# A minibinder for a zinc/iron-chelating domain protein

The surface covered by the binder ran from a cysteine-containing loop region, across a helix with exposed nonpolar side chains, to the edge of strands rich in aromatic residues. It belonged to a zinc/iron-chelating domain-containing protein from Desulfovibrionales.

Target sequence: MNDTSIIHPDVCSRCAVRGRTCCSVVSGDEEFCFPISIPEMNAIRSAGQGGDDSFVLVANTPGFVEQLGFLMPERDIEAAFPRQGSHWRLATTAQGECTFLGREGCLLDRSVRPIYCRLFPLWQFQGQLTWFTAAECLANEECGSLAAMIEAMNTSRTEVRGLFSEMCSKLGLEPDAKVKS

Starting minibinder, 64 residues: MRRLREYVLVLDEETSIRIWKDGGKWYMLFRSPDTTERLEADEDLKVELLRAFREIVEEYFRRQ

The two are predicted to dock like this:
Amino acid sequence: MNDTSIIHPDVCSRCAVRGRTCCSVVSGDEEFCFPISIPEMNAIRSAGQGGDDSFVLVANTPGFVEQLGFLMPERDIEAAFPRQGSHWRLATTAQGECTFLGREGCLLDRSVRPIYCRLFPLWQFQGQLTWFTAAECLANEECGSLAAMIEAMNTSRTEVRGLFSEMCSKLGLEPDAKVKS
Amino acid sequence: MRRLREYVLVLDEETSIRIWKDGGKWYMLFRSPDTTERLEADEDLKVELLRAFREIVEEYFRRQ
Repeated sequence: MNDTSIIHPDVCSRCAVRGRTCCSVVSGDEEFCFPISIPEMNAIRSAGQGGDDSFVLVANTPGFVEQLGFLMPERDIEAAFPRQGSHWRLATTAQGECTFLGREGCLLDRSVRPIYCRLFPLWQFQGQLTWFTAAECLANEECGSLAAMIEAMNTSRTEVRGLFSEMCSKLGLEPDAKVKS
Repeated sequence: MRRLREYVLVLDEETSIRIWKDGGKWYMLFRSPDTTERLEADEDLKVELLRAFREIVEEYFRRQ
């Protein structure tokens, strides 16, 4: 018998059931969608869960690069995302929803779900664990502290730090030699 | 898929970072025990504003 999240529903699944999620983007804001790495796309494809229309190749605009640099100031963003280059992101429907969003949450197996999606709303900023607040996020609505958020997301501080590190590695984000931690 | 555009990062009880858009303008707020920095700009200047804001925030943490 598996004892993963089958006993306790994923807070993101409960969020999707109520009809509002963080798995959408307002038209015109696609520039600021978080990138997906090539290893992550390959894992989804190898699991048979994505196709040609699941991902979009887009330019590394100045706004995209600057926003990533703000969120990950210890990383060399321009080395991984040069201004003349491109990155992949998850595709959206005409209504702005992630194409992997189902009625009860993400349709991707958790093992191949993009790491950013597994982390959200948890984050790491300059070595400090923190979280995003977003009006549509049920975890934000139910939790008032980092400890409560970690418990609600059924994870640990060690796992969050490991996922953040793995995410950076898969995206090619190396420590910025000019920034001291 | 998650939005990068509008968020608040809560670092501790007295320290937070907020970036948001309202009425065609971008707003950026850094609150800390030592200072509060507020910037705003029209849409066509958002990249310059984000760069200026990032420099302010990074300098603060460099000095800590």

The binder's N-terminal loop lay against target Val25, Phe32 and Cys33. Its first strand ran alongside target Thr130 to Thr133, and its helix covered the target from Pro62 to Pro73. All structures here were computer models, and every effect on binding was predicted from them rather than measured.

## The helix face and the N-terminal loop

Round 1 scored the E58I variant, and the predicted effect on binding was inconsequential. Glu58, in the binder's helix, rested against target Pro73, and isoleucine did the same. That contact apparently did not need a negative charge. The starting design was retained.

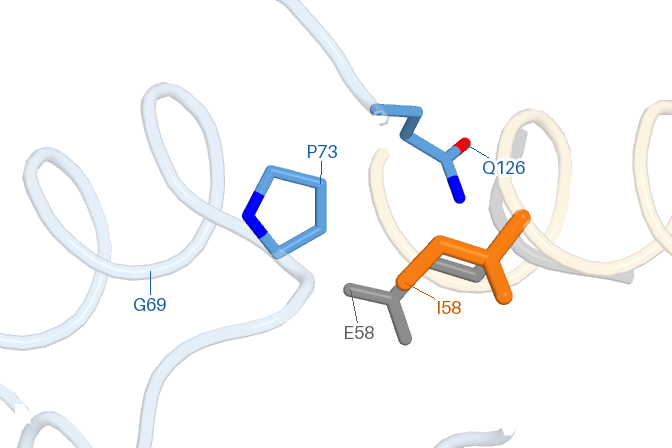
E58I beside target Gly69, Pro73 and Gln126, with the old side chain in gray, the new one in orange and target residues in blue. Only one of the repeated predictions is pictured each time, with dashes for its possible hydrogen bonds; the text goes by what most predictions agree on, which may be fewer bonds.

When round 2 introduced L50K together with E58I, the prediction was looser binding. Binder Leu50 had lain against target Glu66, and Glu58 against target Pro73, but the variant could not be placed reliably on the target. Since E58I alone had been neutral, lysine was the likelier cause, perhaps because its charge was poorly accommodated between the helices despite the nearby glutamate. Neither swap was kept.

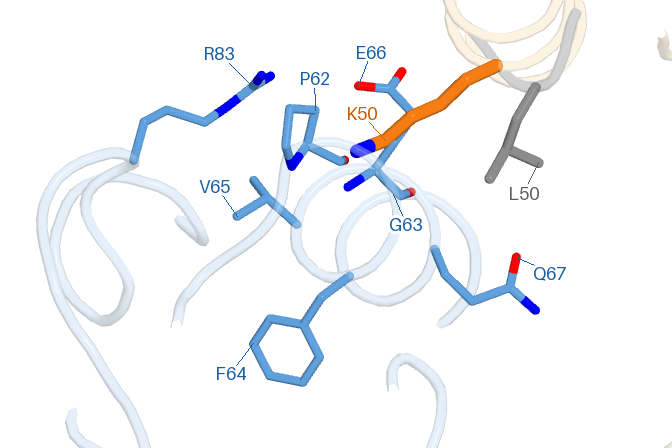
L50K, overlaid on the earlier design's pose, near target Gly63, Glu66 and Gln67.

Round 3's variant, R2H with L11I, showed a gain in predicted affinity. In the binder's loop, Arg2 had touched target Tyr116 and Phe120, whereas His2 made a backbone-to-backbone hydrogen bond with target Phe34. On the first strand, Ile11 kept leucine's contacts with target Phe125, Thr130 and Gln128, while neighbouring Val10 lost its backbone hydrogen bond to target Thr130. A reseated loop may have helped, but neither swap was tested alone. The pair became the best design so far.

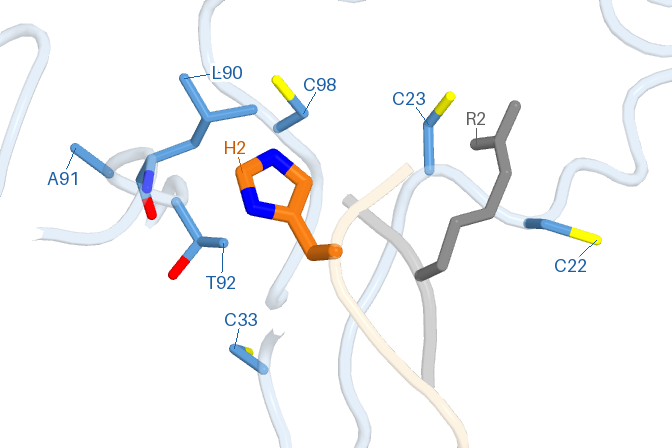
R2H among target Cys22, Cys23, Cys33, Leu90 and Thr92.

With that design as the baseline, K21R in round 4 left predicted affinity about where it was. Lys21, on the binder's second strand, had no steady partner on the target. Arginine formed a salt bridge with target Asp29, and binder Met1 picked up target Cys23. Exposed salt bridges often barely repay the cost of displacing water, which may have applied here. The swap was dropped.

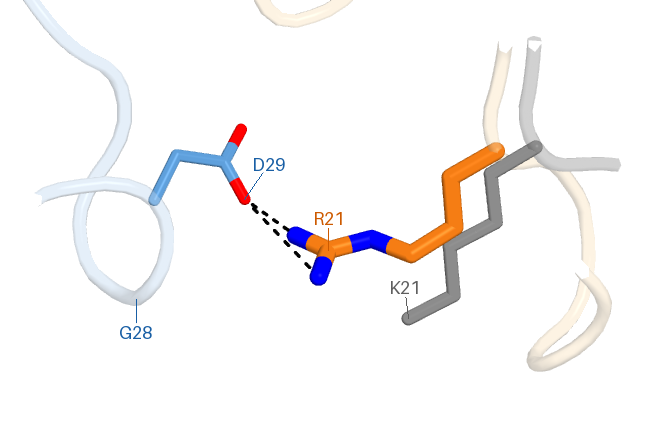
K21R near target Gly28 and Asp29.

For F53R with E58P, in round 5, the computed result was far weaker binding. Binder Phe53 had leaned on target Phe70, and Glu58 on target Pro73; afterwards, the model found no dependable binding arrangement. Arginine put a charge where aromatic rings had met, and proline tends to disrupt a helix. Either or both could have been responsible, and both were discarded.

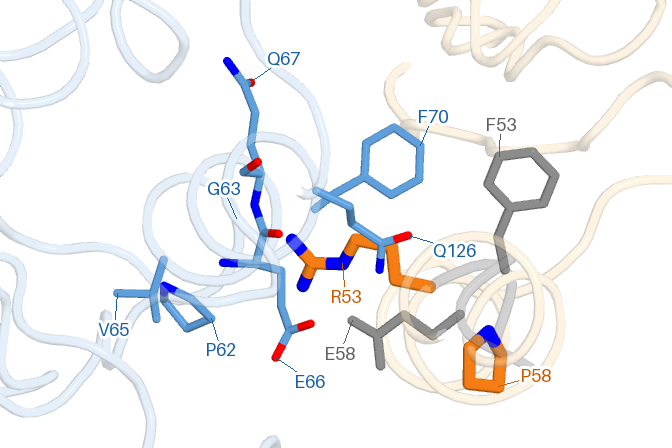
F53R and E58P, overlaid on the earlier design's pose, with target Glu66, Gln67, Phe70 and Gln126.

## The strand edge

Round 6 scored L9A, and the verdict was detrimental to predicted binding. Leu9, on the binder's first strand, had nestled among target Trp123, Phe125 and Phe132. With alanine there, the binder's placement became uncertain. A methyl group was probably too small to fill this aromatic patch, and leucine stayed.

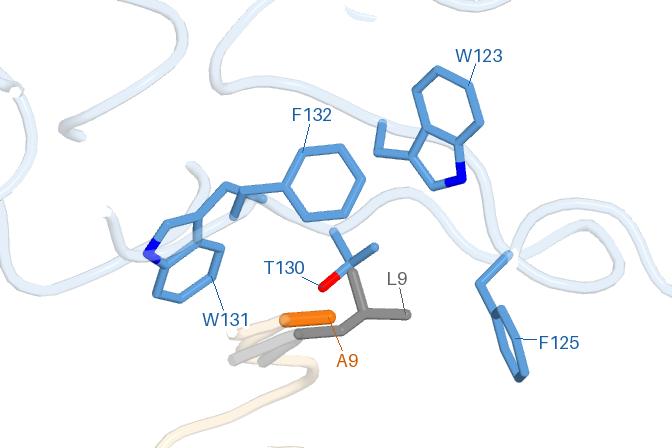
L9A with target Trp123, Phe125 and Phe132.

Introducing Y7N and L50Y in round 7 gave steady binding in the model. Binder Tyr7 had touched target Phe70 and Leu71, while Asn7 lay against Thr133 and Ala134 instead. In the binder's helix, Tyr50 kept leucine's contact with target Glu66 and also reached Phe32 and Gln67. The ring added at one position may have offset the ring removed at the other, or both swaps may have been neutral. Neither was carried forward.

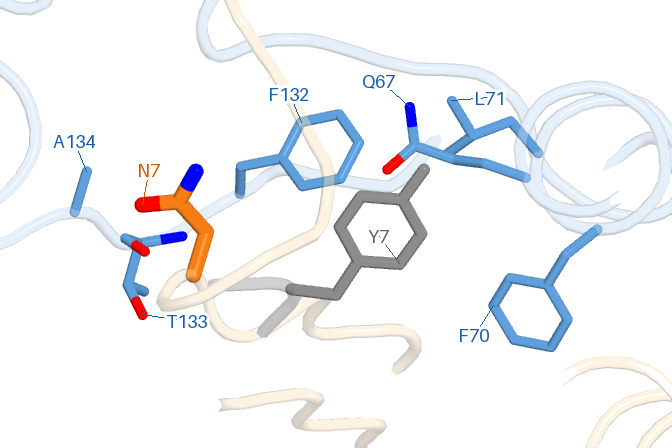
Y7N with target Phe70, Leu71, Thr133 and Ala134.

Variant V10A, assessed against the target in round 8, showed a loss in predicted affinity. Binder Val10 had paired its backbone with target Trp131 and rested against that residue. Alanine preserved both interactions and even restored the backbone hydrogen bond to target Thr130, so the contacts alone did not explain the loss. Valine may have covered more of the tryptophan, and its branched side chain generally favors a strand. It was retained.

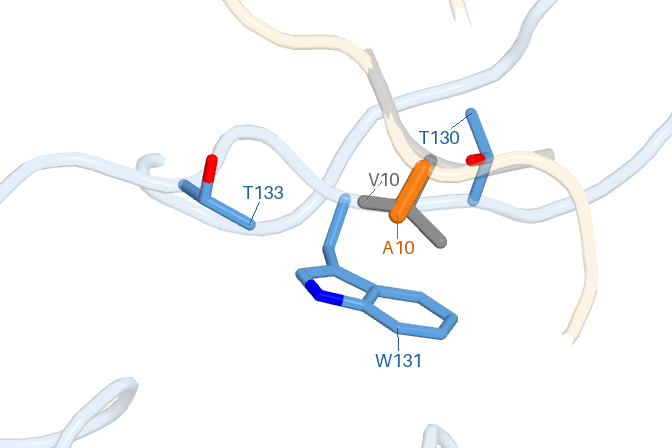
V10A beside target Thr130, Trp131 and Thr133.

## Around target Pro73 and Asp29

Relative to the best design so far, E58V in round 9 raised predicted affinity greatly. Valine sat against target Pro73, as glutamate had. Elsewhere, binder Leu9 gained contact with target Thr130, and binder Leu50 with target Phe70. The binder also gave up Ile11's backbone hydrogen bond to target Gln128, Trp26's contact with target Phe32 and Lys46's salt bridge with target Glu31.

A compact nonpolar side chain may have let the helix settle differently against the proline ring. Nonpolar character alone seemed insufficient, because isoleucine had made no difference in round 1, although that was on an earlier design. Val58 was carried forward.

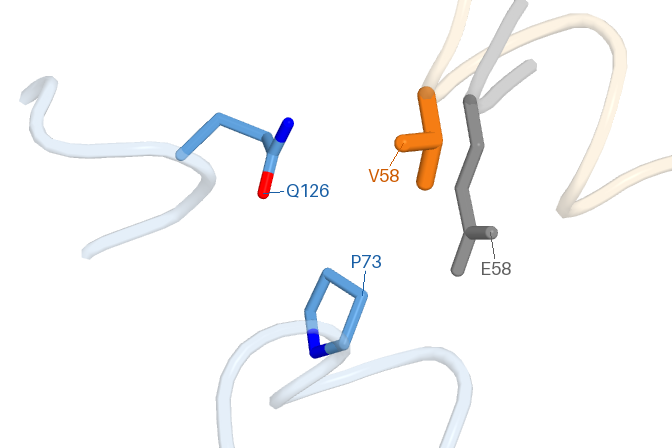
E58V beside target Pro73 and Gln126.

The computation for R5G in round 10 gave tighter binding. Arg5, in the binder's loop, had made a salt bridge with target Asp29, contact with Phe32 and a backbone hydrogen bond to Gln67. Glycine only grazed the latter two. Meanwhile, binder Lys46 gained contact with target Phe32, and binder Arg54 hydrogen-bonded to the backbone of target Pro73, although binder Glu6 came near the like-charged target Asp29. Glycine's small size and flexibility may have allowed a better overall fit. This became the best design so far.

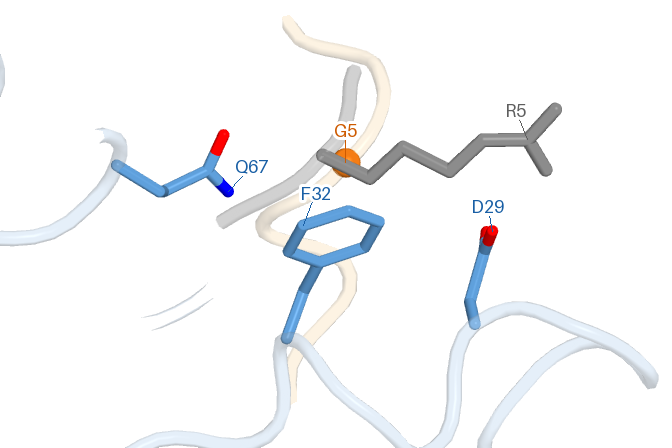
R5G with target Asp29, Phe32 and Gln67.

Round 11 scored R3S with R54K, and the pair was predicted to be beneficial. Binder Arg3 had touched target Val26 and formed a salt bridge with Glu136, whereas the smaller serine lay against target Asp29. In the binder's helix, Lys54 kept arginine's contacts with target Gly69, Phe70 and Pro73, but its hydrogen bond moved from the backbone of Pro73 to that of Gly69. Backbone carbonyls near a helix end often suit a positive side chain. The contributions could not be separated, and both swaps were kept.

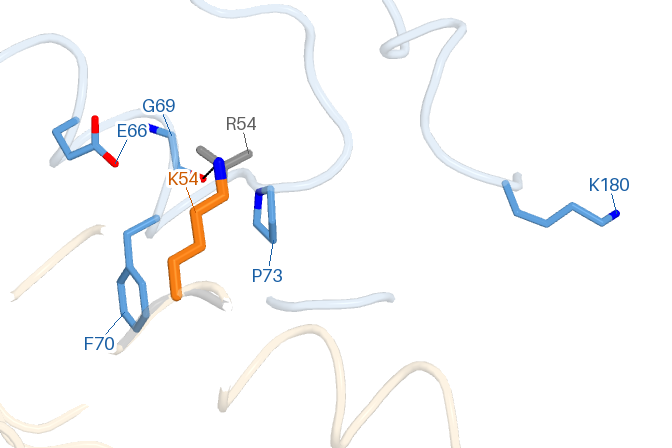
R54K near target Gly69, Phe70 and Pro73.

## The aromatic patch and target Thr133

With Y7E and L9Q introduced in round 12, modelled binding was much looser. Binder Tyr7 had rested on target Leu71 and Phe132, which glutamate scarcely reached. Binder Gln9 stayed against target Phe125, Thr130 and Phe132 and hydrogen-bonded to Thr130, but lost leucine's contacts with Trp123 and Trp131. Binder Lys54 also lost its hydrogen bond to target Gly69. New contacts elsewhere, including a salt bridge from binder Lys21 to target Asp29, did not compensate. Polar side chains probably suited this nonpolar patch poorly, though each swap's share was unknown. Both were rejected.

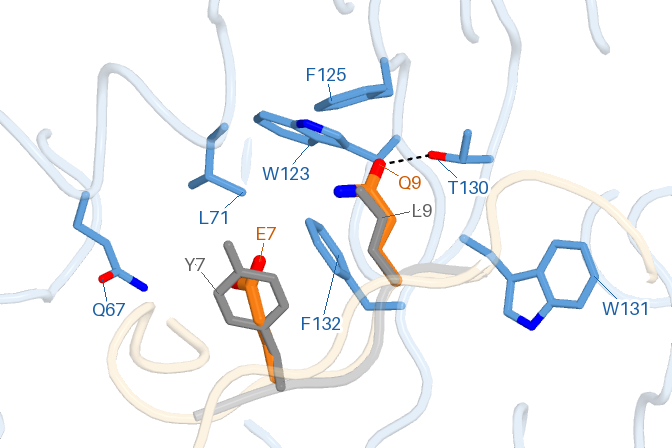
Y7E and L9Q with target Leu71, Trp123, Phe125, Thr130 and Phe132.

Variant V8E, in round 13, showed essentially no change in predicted affinity. Like valine, binder Glu8 paired its backbone with target Thr133 and lay against it. It added a hydrogen bond to that threonine, while binder Met1 lost contact with target Val25. Backbone pairing seemed to matter more here than the choice between these side chains. Val8 remained.

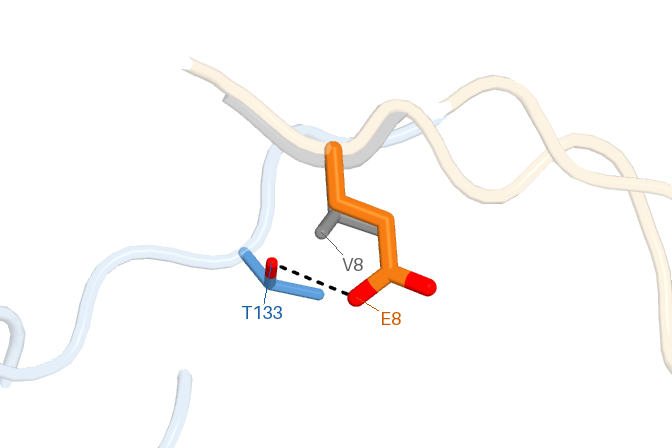
V8E beside target Thr133.

## Around target Phe32 and Glu66

Against the best design so far, K46Y in round 14 raised predicted affinity. Lys46, in the binder's helix, had touched target Phe32 but no longer had its original salt bridge. Tyrosine contacted both Phe32 and Gly63 of the target. Binder Trp26 also regained target Phe32, while binder Met1 lost target Cys23. A flat ring plausibly fitted better than a charged chain beside phenylalanine and over the space left by glycine. The swap was adopted.

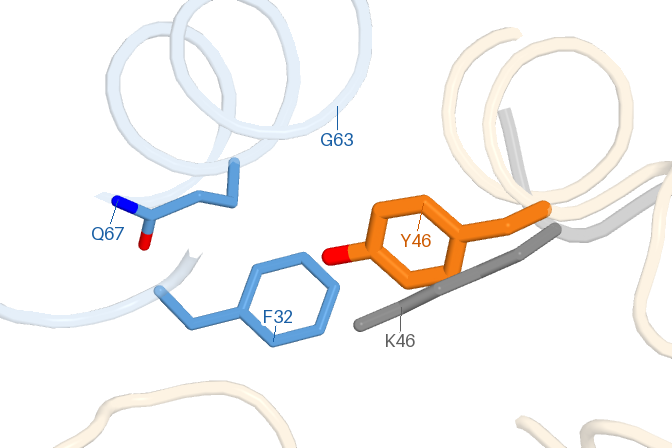
K46Y with target Phe32, Gly63 and Gln67.

Computed binding for R51V, in round 15, was about unaltered. Arg51, in the binder's helix, had formed a salt bridge with target Glu66 while sitting close to the positive target Arg83. Valine still touched Glu66 but removed both the attraction and the repulsion, which may have roughly cancelled. Arginine stayed.

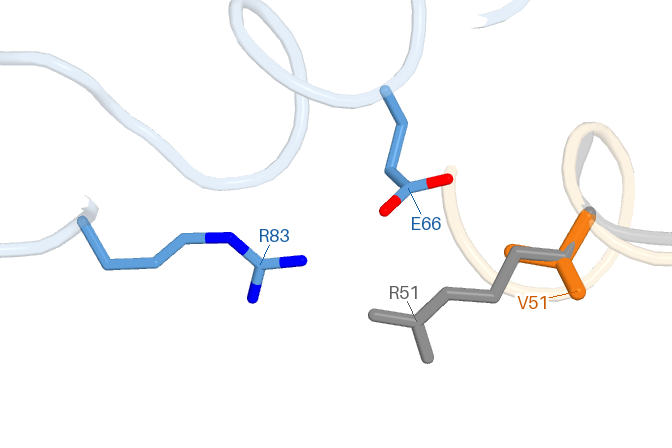
R51V near target Glu66 and Arg83.

## The whole interface

The best design overall came from round 14 and carried R2H, R3S, R5G, L11I, K46Y, R54K and E58V. It was predicted to bind far better than the starting design, and its interface was modelled with confidence.

Final sequence: MHSLGEYVLVIDEETSIRIWKDGGKWYMLFRSPDTTERLEADEDLYVELLRAFKEIVVEYFRRQ

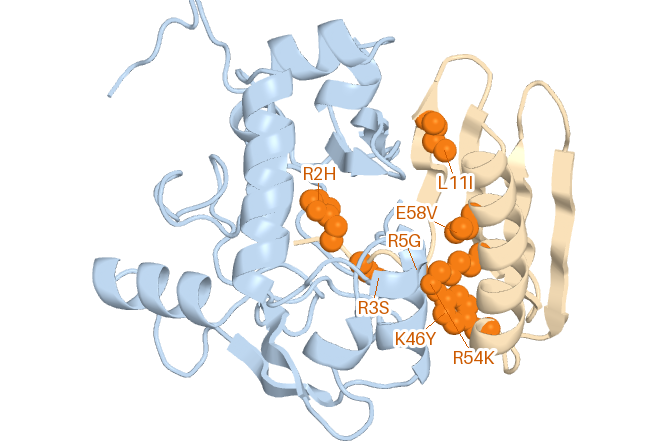
The final complex, with the target in pale blue, the binder in pale orange and side chains that differ from the start as orange spheres.

The predictions favored a binder strand paired with target Trp131 and Thr133 and bearing substantial nonpolar side chains. Binder Leu9 in the aromatic patch and Val10 against the tryptophan had the clearest support. Beside them, binder Ile17, Ile19, Leu50, Phe53 and Val57 surrounded target Phe70, though none was varied alone. On the binder's helix, the models preferred compact valine at position 58 against target Pro73 and aromatic tyrosine at 46 against target Phe32. In its loop they preferred glycine at 5. His2, Ser3, Ile11 and Lys54 were supported only as members of paired swaps.

The predictions argued against shrinking binder positions 9 or 10 to alanine. Less directly, the paired swaps warned against making 7 and 9 both strongly polar, placing positive charge at 50 or 53, or putting proline in the helix. Adding a salt bridge at 21 or removing one at 51 changed little, so close nonpolar fit and backbone pairing appeared to be the better guides to predicted affinity.